# Questions for a Protein Surface: Designing a Nanobody Against an HxlR-Family Regulator

Let us begin with a tryptophan. It sits on a helix of our target, a DNA-binding transcriptional regulator of the HxlR family from Nonomuraea maritima, and it offers a binder a broad, greasy, aromatic face. What should a nanobody place around it?

One caution first: every structure and every verdict below was computed by a model, and none was measured at the bench.

Target sequence: MTRSRAQDPNVCGVTAAIAVIDGKWKTMLLWLLEAGPRRPGELRRLLPGLTEKVLTQTLREMEADGLVHREVHDVRPLKTEYSLTSFGRELSEAMAPLSDWGHRRLEKLAASQRIS

Starting nanobody: EVQLVESGGGLVQAGGSLRLSCVASGIKLIYGIVAWYRQPPGNERDWVATIIYNIILYADSVKGRFTVSRDNAKNTLYLQMNSLEPEDTATYYCWDTRRKIWGQGTLVTVSS

The two are predicted to dock like this:
Amino acid sequence: MTRSRAQDPNVCGVTAAIAVIDGKWKTMLLWLLEAGPRRPGELRRLLPGLTEKVLTQTLREMEADGLVHREVHDVRPLKTEYSLTSFGRELSEAMAPLSDWGHRRLEKLAASQRIS
Amino acid sequence: EVQLVESGGGLVQAGGSLRLSCVASGIKLIYGIVAWYRQPPGNERDWVATIIYNIILYADSVKGRFTVSRDNAKNTLYLQMNSLEPEDTATYYCWDTRRKIWGQGTLVTVSS
């Protein structure tokens, strides 16, 4: 009998999904890319505090997880754009109810602070 | 029931300005992903701008001339349109991306 394997995070679908979006920037990048393909420079300008090194690593992790697609256009200078895959779009849509719940929680926290 | 109601359209001379409003009910815009689209006469709807929390994305054709803002107390999204050109003539719509709901639109006509 192995109780720990039944509780392995990679067995639970919710836990597996959370592992994929784990990190400071992945959820925001998913939502920014819903509006269409974006160049890395634009993503950096839209997210203050996001360094080129962190963005590059984050996008490569998301690509490895099948969430984004990197396109290199045959122009001069070479133009790199990122876009959501259909699988990435499915994840973004699945997160909408969770985001709604999170916003309701933030409202509750704000109300408690005003009362004190 | 979710509703989006646009207003503020009208006739304006080239180079002029207009401010459009989109009043929402049944949802809170502060948590929404909401967009402005426009439909020129006889054409398809074109994306103009999207607000995602505090991040605003603009189509290249309107950058520097159009500004999106939100009044959370009034649950209203605004589109400030400056330096208007005849090519900006269209019916303007707001769009709730997650619920896939359009407003009824407001007509903007820019004369030369």

Residues are numbered sequentially along each chain, not by an antibody scheme. Our tryptophan is the target's Trp31. Beside it lie the target's Leu32 and Leu46, which are greasy, and Glu34, Glu93, Asp100 and Glu107, which are acidic. The target's Ser99 and His103 add polar groups.

In the starting design, the CDR2 residues Ile52, Ile55 and Leu57 cover the leucines. Tyr53, also in CDR2, touches the target's Met28 and His103 and hydrogen-bonds to Ser99. Tyr31 in CDR1 rests on the target's His103 and Glu107, while Arg98 in CDR3 pairs with Asp100. This is our first working design.

## 1. Y31V with I55T

Would this mutant, with one substitution in CDR1 and one in CDR2, bind the target more tightly or more loosely than the working design?

Prediction: more loosely, so the working design stays. Tyr31 had lain against the target's His103 and Glu107, and Ile55 against Leu32 and Leu46. The model places neither replacement with confidence. Perhaps the loss of an aromatic ring and of a greasy side chain both matter, but the pair cannot tell us which weighs more.

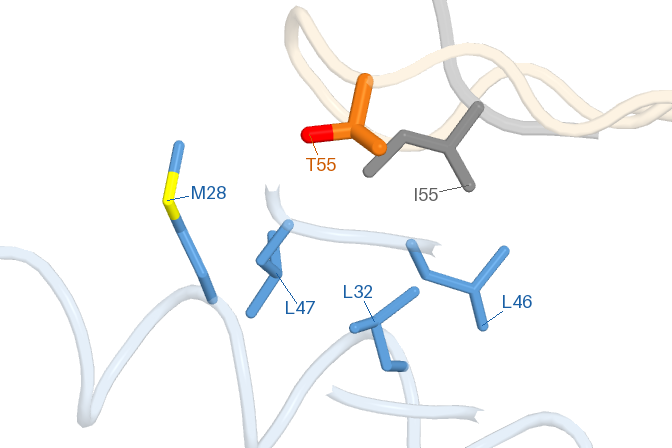
I55T in close-up, with the old side chain in gray, the new one in orange and the target's Met28, Leu32, Leu46 and Leu47 in blue. In every panel, a dashed line is a polar contact in that particular model; the text follows the consensus of the predictions, so the two can differ.

## 2. L57Q

Does L57Q, in CDR2, make this a better binder?

Prediction: no, it is about the same, and the working design is kept. Leu57 had packed against the target's Leu32 and Leu46; Gln57 only grazes Ala35 and Arg38. Yet the whole pose shifts. Tyr31 leaves the target's Glu107 and finds Trp31, and the binder's Lys28 now reaches His103. These new contacts may offset the greasy ones that were lost.

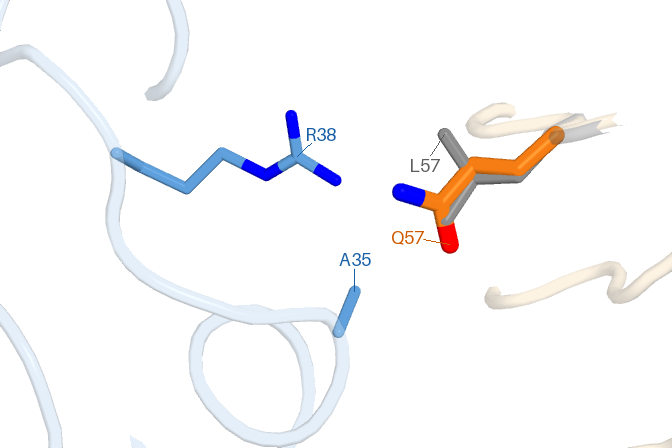
L57Q near the target's Ala35 and Arg38, with the old binder laid onto the new pose.

## 3. I55F with R98T

Is this mutant, altered in CDR2 and CDR3, likely to be harmful to binding?

Prediction: yes, likely harmful, and it is set aside. Ile55 had packed on the target's Leu32 and Leu46; Arg98 had touched Ala96 and formed a salt bridge with Asp100. Neither new side chain is placed confidently. Threonine carries no charge to offer Asp100, which may contribute, though the two substitutions cannot be separated.

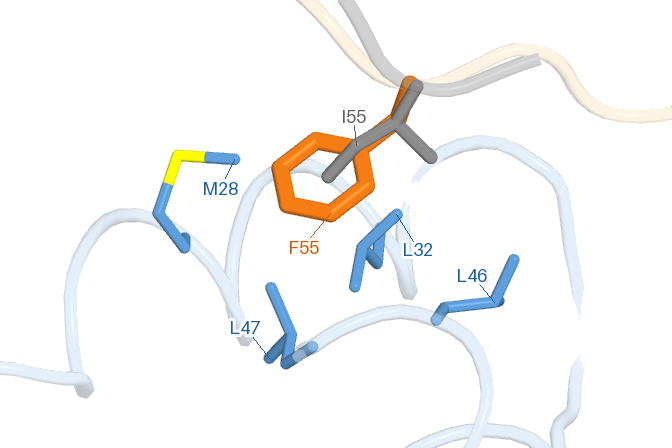
I55F near the target's Met28, Leu32, Leu46 and Leu47, with the variant laid onto the earlier design's pose.

## 4. Y31Q with L57W

What is the expected outcome when CDR1 gives up its tyrosine and CDR2 takes on a tryptophan?

Prediction: probably diminished binding; the working design remains. Tyr31's contacts with the target's His103 and Glu107, and Leu57's with Leu32 and Leu46, give way to side chains the model cannot place confidently. Tryptophan is greasy but far bulkier than leucine, so size may be a problem. Again, the pair hides each one's share.

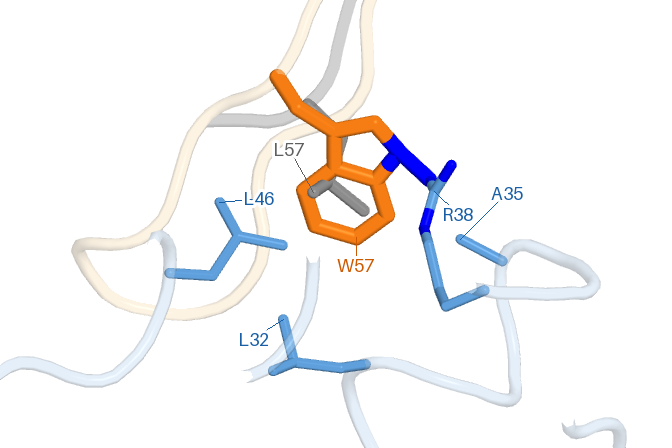
L57W near the target's Leu32, Ala35, Arg38 and Leu46.

## 5. L57I with T97R

Would this mutant, changed in CDR2 and CDR3, hold the target more tightly or more loosely?

Prediction: more tightly, and it becomes the working design. Ile57 still packs on the target's Leu46, trading Leu32 for Arg38. Thr97 had no steady contact; Arg97 forms salt bridges with the target's Glu34 and Glu93. Opposite charges plausibly help here, although the substitutions arrived together and neither can claim the gain.

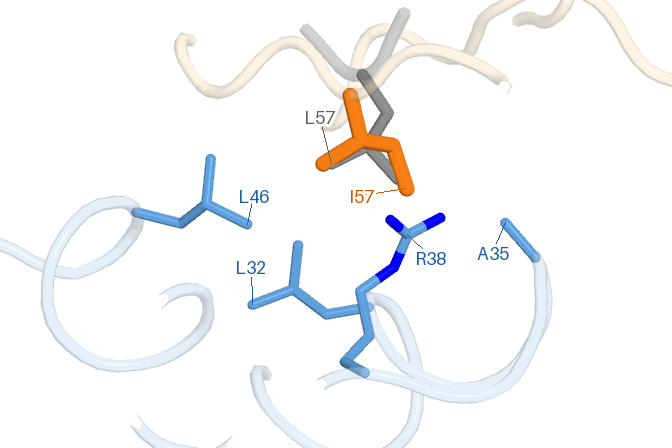
L57I near the target's Leu32, Ala35, Arg38 and Leu46.

## 6. R98L

Does R98L, in CDR3, make the working design a better binder?

Prediction: yes, it does, and we carry it forward. By now Arg98 was packing on the target's Ala96 and hydrogen-bonding to Ser99 and His103. Leu98 gives up those hydrogen bonds and packs on Trp31, Ala96 and Ser99 instead. Greasy contact with the tryptophan may repay the lost polar ones.

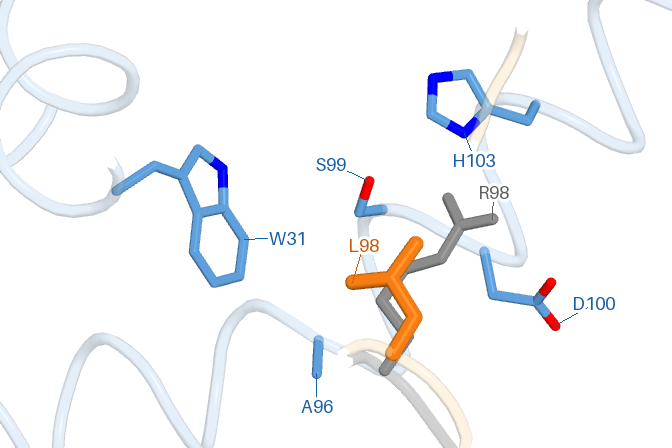
R98L near the target's Trp31, Ala96, Ser99, Asp100 and His103.

## 7. R97E

Is reversing the charge at position 97, in CDR3, likely to be harmful?

Prediction: yes, likely very harmful, so the working design is unchanged. Arg97 had packed on the target's Trp31 and formed salt bridges with Glu34 and Glu93. Glu97 gets no confident placement. The likely reason is simple: a negative side chain facing two negative ones should be repelled.

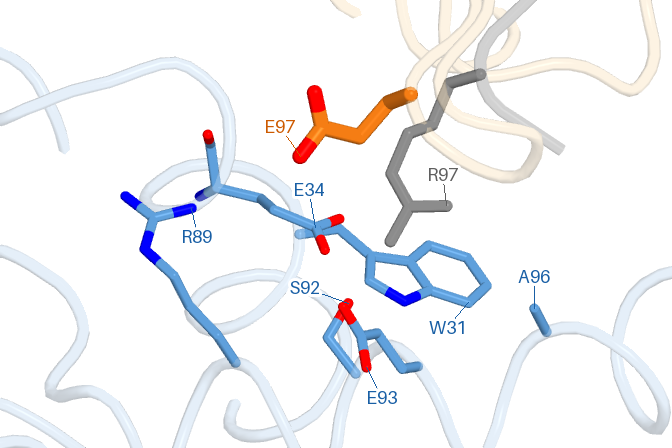
R97E near the target's Trp31, Glu34, Arg89, Ser92, Glu93 and Ala96.

## 8. I30K with L98K

What should we expect when two lysines enter, one in CDR1 and one in CDR3?

Prediction: probably improved binding, and this mutant becomes the working design. Position 30 has no steady target contact before or after. Lys98 gives up Leu98's packing on the target's Trp31, but keeps Ala96, hydrogen-bonds to Ser99 and His103, and forms a salt bridge with Asp100. That added charge pairing may help, though the contribution of I30K remains untested on its own.

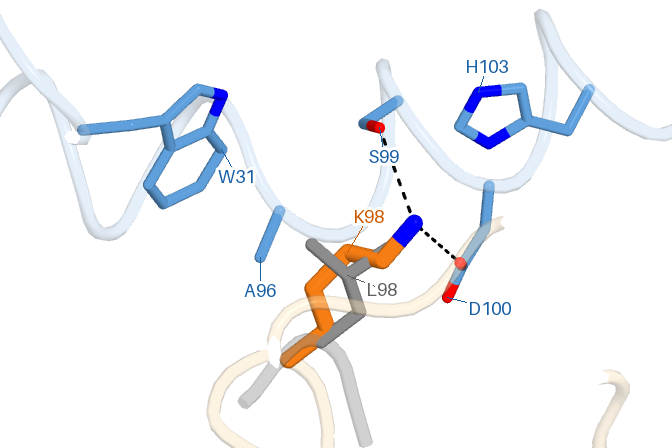
L98K near the target's Trp31, Ala96, Ser99, Asp100 and His103.

## 9. I56G

Ile56, in CDR2, only grazes the target's Leu46. Would I56G bind more tightly or more loosely than the working design?

Prediction: much more loosely, and the substitution is dropped. The slight touch on the target's Leu46 survives, so direct contact does not explain the result. The losses lie elsewhere: Tyr53 and Lys98 no longer hydrogen-bond to the target's Ser99, and Lys98 leaves Ala96. Glycine is unusually flexible, so the loop may be less well held.

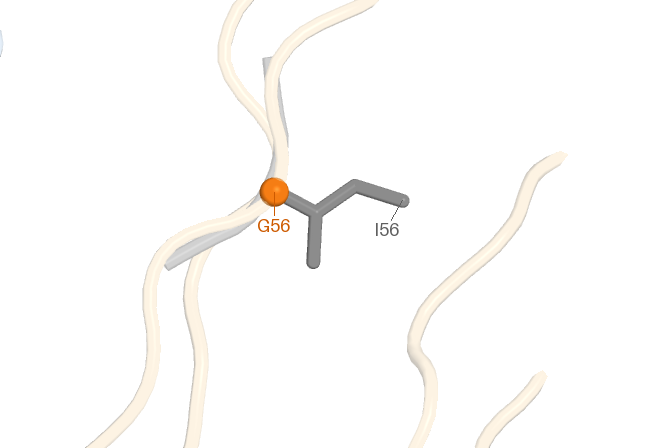
I56G in close-up, with no target residue close enough to be drawn.

## 10. I57L with K98R

Does this mutant, one greasy swap in CDR2 and one basic swap in CDR3, make a better binder?

Prediction: no, a much worse one, and the working design stands. Leu57 keeps the target's Arg38 and Leu46 and adds Leu32. Arg98 keeps Ala96 and Ser99 but loses its hydrogen bond to His103 and its salt bridge with Asp100. Those losses may matter, but other contacts vanish too, including Lys63's salt bridge with the target's Glu42, and the pair stays entangled.

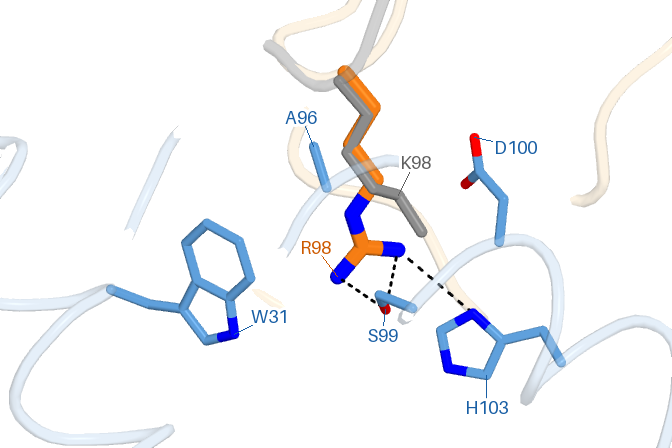
K98R near the target's Trp31, Ala96, Ser99, Asp100 and His103.

## 11. R97L

Is R97L, in CDR3, likely to be harmful to binding?

Prediction: yes, likely harmful; it is not adopted. Leu97 still packs on the target's Trp31 and Glu34, so touch alone is not enough. What goes is the pair of salt bridges with Glu34 and Glu93, along with one between the binder's Lys100 and Glu93. Leucine has no charge with which to answer those acids.

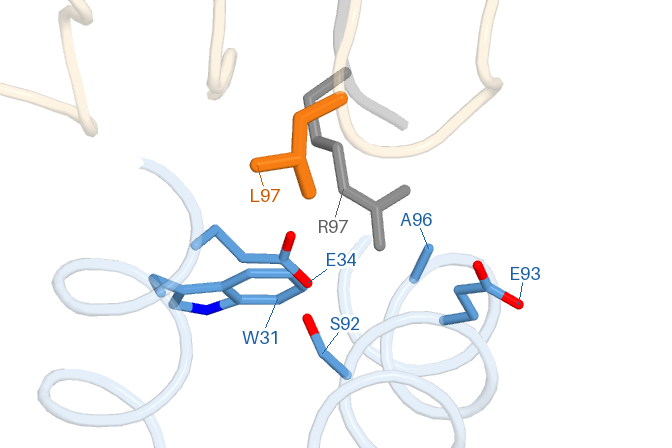
R97L near the target's Trp31, Glu34, Ser92, Glu93 and Ala96.

## 12. I52V with R97N

What is the expected outcome of trimming Ile52 in CDR2 while placing asparagine at 97 in CDR3?

Prediction: probably diminished binding, with no change to the working design. Val52 holds the same contacts as Ile52, on the target's Trp31 and Leu32. Asn97 merely grazes Trp31 and Glu34, and both of Arg97's salt bridges are gone. Asparagine is polar but neutral, which may be the weakness, though this pair does not isolate it.

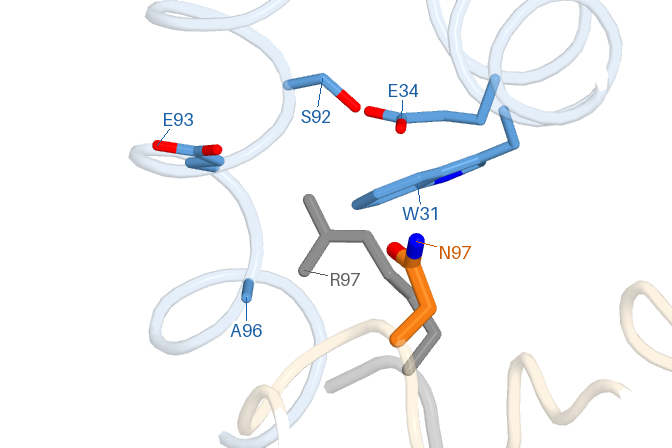
R97N, from the mutant that also carries I52V, near the target's Trp31, Glu34, Ser92, Glu93 and Ala96.

## 13. R97S

Would R97S bind the target more tightly or more loosely?

Prediction: more loosely, so the arginine stays. Ser97 barely reaches the target's Glu34 and loses Trp31 and both salt bridges. Lys63 also loses its salt bridge with the target's Glu42. Serine is small and uncharged, and probably cannot fill arginine's role.

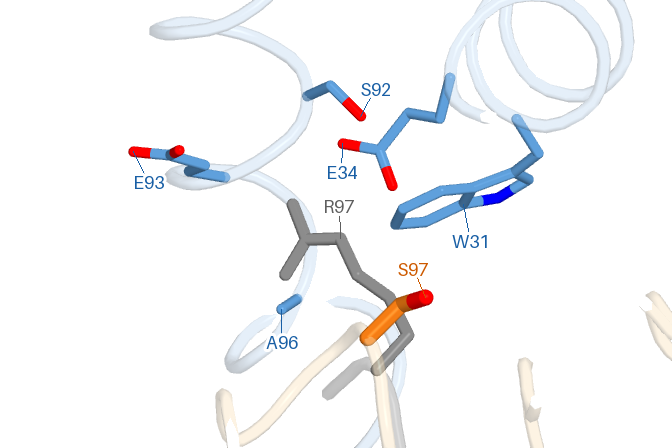
R97S near the target's Trp31, Glu34, Ser92, Glu93 and Ala96.

## 14. R97N

Here is asparagine at 97 on its own. Does it make a better binder?

Prediction: no, a much worse one, and it is rejected. Asn97 again only grazes the target's Trp31 and Glu34, without arginine's salt bridges, and Lys100 loses its own with Glu93. Missing charge is the plausible cause. Why the drop is larger than when I52V came along, the contacts do not make clear.

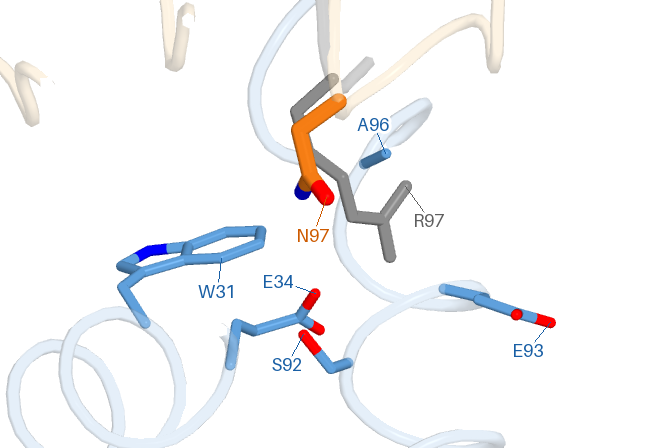
R97N as a single substitution near the target's Trp31, Glu34, Ser92, Glu93 and Ala96.

## 15. R97L with R99K

Is this CDR3 pair likely to be harmful?

Prediction: yes, likely harmful, and the working design holds. Lys99 preserves Arg99's salt bridge with the target's Asp100, as one basic residue can for another. Leu97 packs on Trp31 and Glu34 but lacks the salt bridges to Glu34 and Glu93. That lost charge is the likelier culprit, since R97L alone is also predicted to weaken binding.

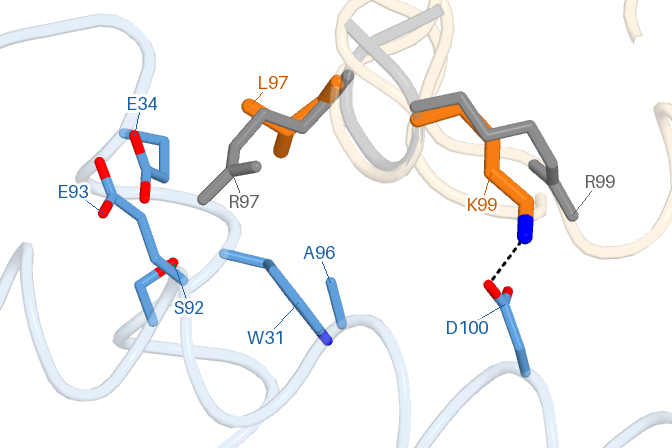
R97L and R99K near the target's Trp31, Glu34, Ser92, Glu93, Ala96 and Asp100.

## 16. I52S with Y53H

What is the expected outcome of changing these two CDR2 neighbors together?

Prediction: probably greatly diminished binding; neither substitution is kept. Ile52 had packed on the target's Trp31 and Leu32, while Tyr53 touched Met28 and His103 and hydrogen-bonded to Ser99. Neither replacement is placed confidently. Small, polar serine seems a poor match for a greasy patch, but the shares cannot be divided.

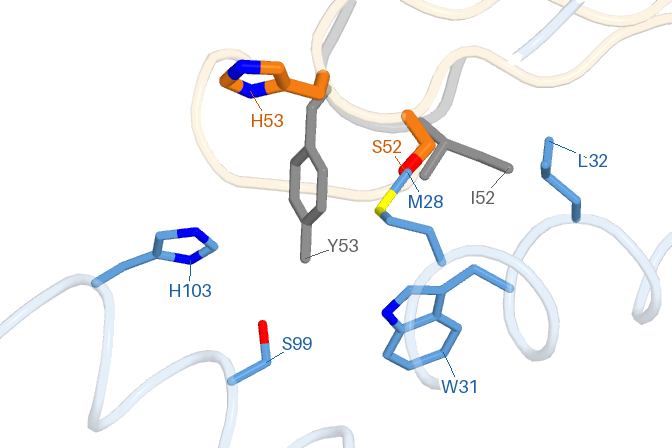
I52S and Y53H near the target's Met28, Trp31, Leu32, Ser99 and His103, with the variant laid onto the earlier design's pose.

## 17. Y31H with K98R

Would this mutant, altered in CDR1 and CDR3, bind more tightly or more loosely?

Prediction: much more loosely, and the working design is retained. His31 keeps Tyr31's contacts with the target's His103 and Glu107 and even adds hydrogen bonds to both. Arg98 keeps Ala96 and the salt bridge with Asp100 but loses the hydrogen bonds to Ser99 and His103. Those losses may count, yet the contacts do not account for so large a fall.

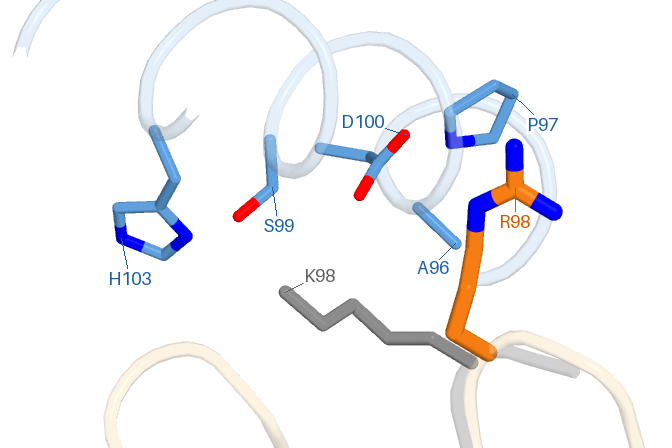
K98R near the target's Ala96, Pro97, Ser99, Asp100 and His103.

## What this target wants from a binder

The best design overall is the mutant that brought in Lys30 and Lys98. Relative to the start it carries I30K, L57I, T97R and R98K, and it is predicted to bind far better, with moderate confidence in its interface.

Final sequence: EVQLVESGGGLVQAGGSLRLSCVASGIKLKYGIVAWYRQPPGNERDWVATIIYNIIIYADSVKGRFTVSRDNAKNTLYLQMNSLEPEDTATYYCWDRKRKIWGQGTLVTVSS

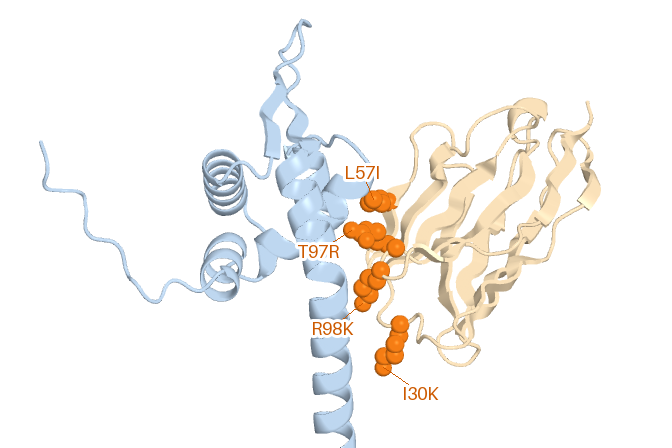
The whole final complex, with the target in pale blue, the binder in pale orange and the side chains that differ from the start as orange spheres.

So what do the predictions favor? At position 97, a long, positive side chain facing the target's Glu34 and Glu93. This is the firmest lesson: leucine, asparagine, serine and glutamate each fare worse alone, glutamate and asparagine badly so.

At position 98, lysine serves best, near the target's Ser99, Asp100 and His103. Leucine alone improves on arginine, and both later returns to arginine do badly, though always with a partner substitution. Positive charge by itself is evidently not the whole story.

In CDR2, keep greasy, mid-sized side chains at 52 and 55 against the target's Trp31, Leu32 and Leu46. Serine at 52, and threonine or phenylalanine at 55, appear only in weaker pairs, so hold that advice loosely. Position 57 is more forgiving: isoleucine sits in the best design, but glutamine in place of the original leucine makes little difference. Keep Ile56 too, since glycine there is costly despite the scant contact.

Keep Tyr31 and Tyr53 near the target's His103. Every replacement tried was part of a weaker pair, so their individual worth is unproven. Above all, avoid negative charge opposite the target's acids, and do not assume that a side chain which still touches the target still does its job.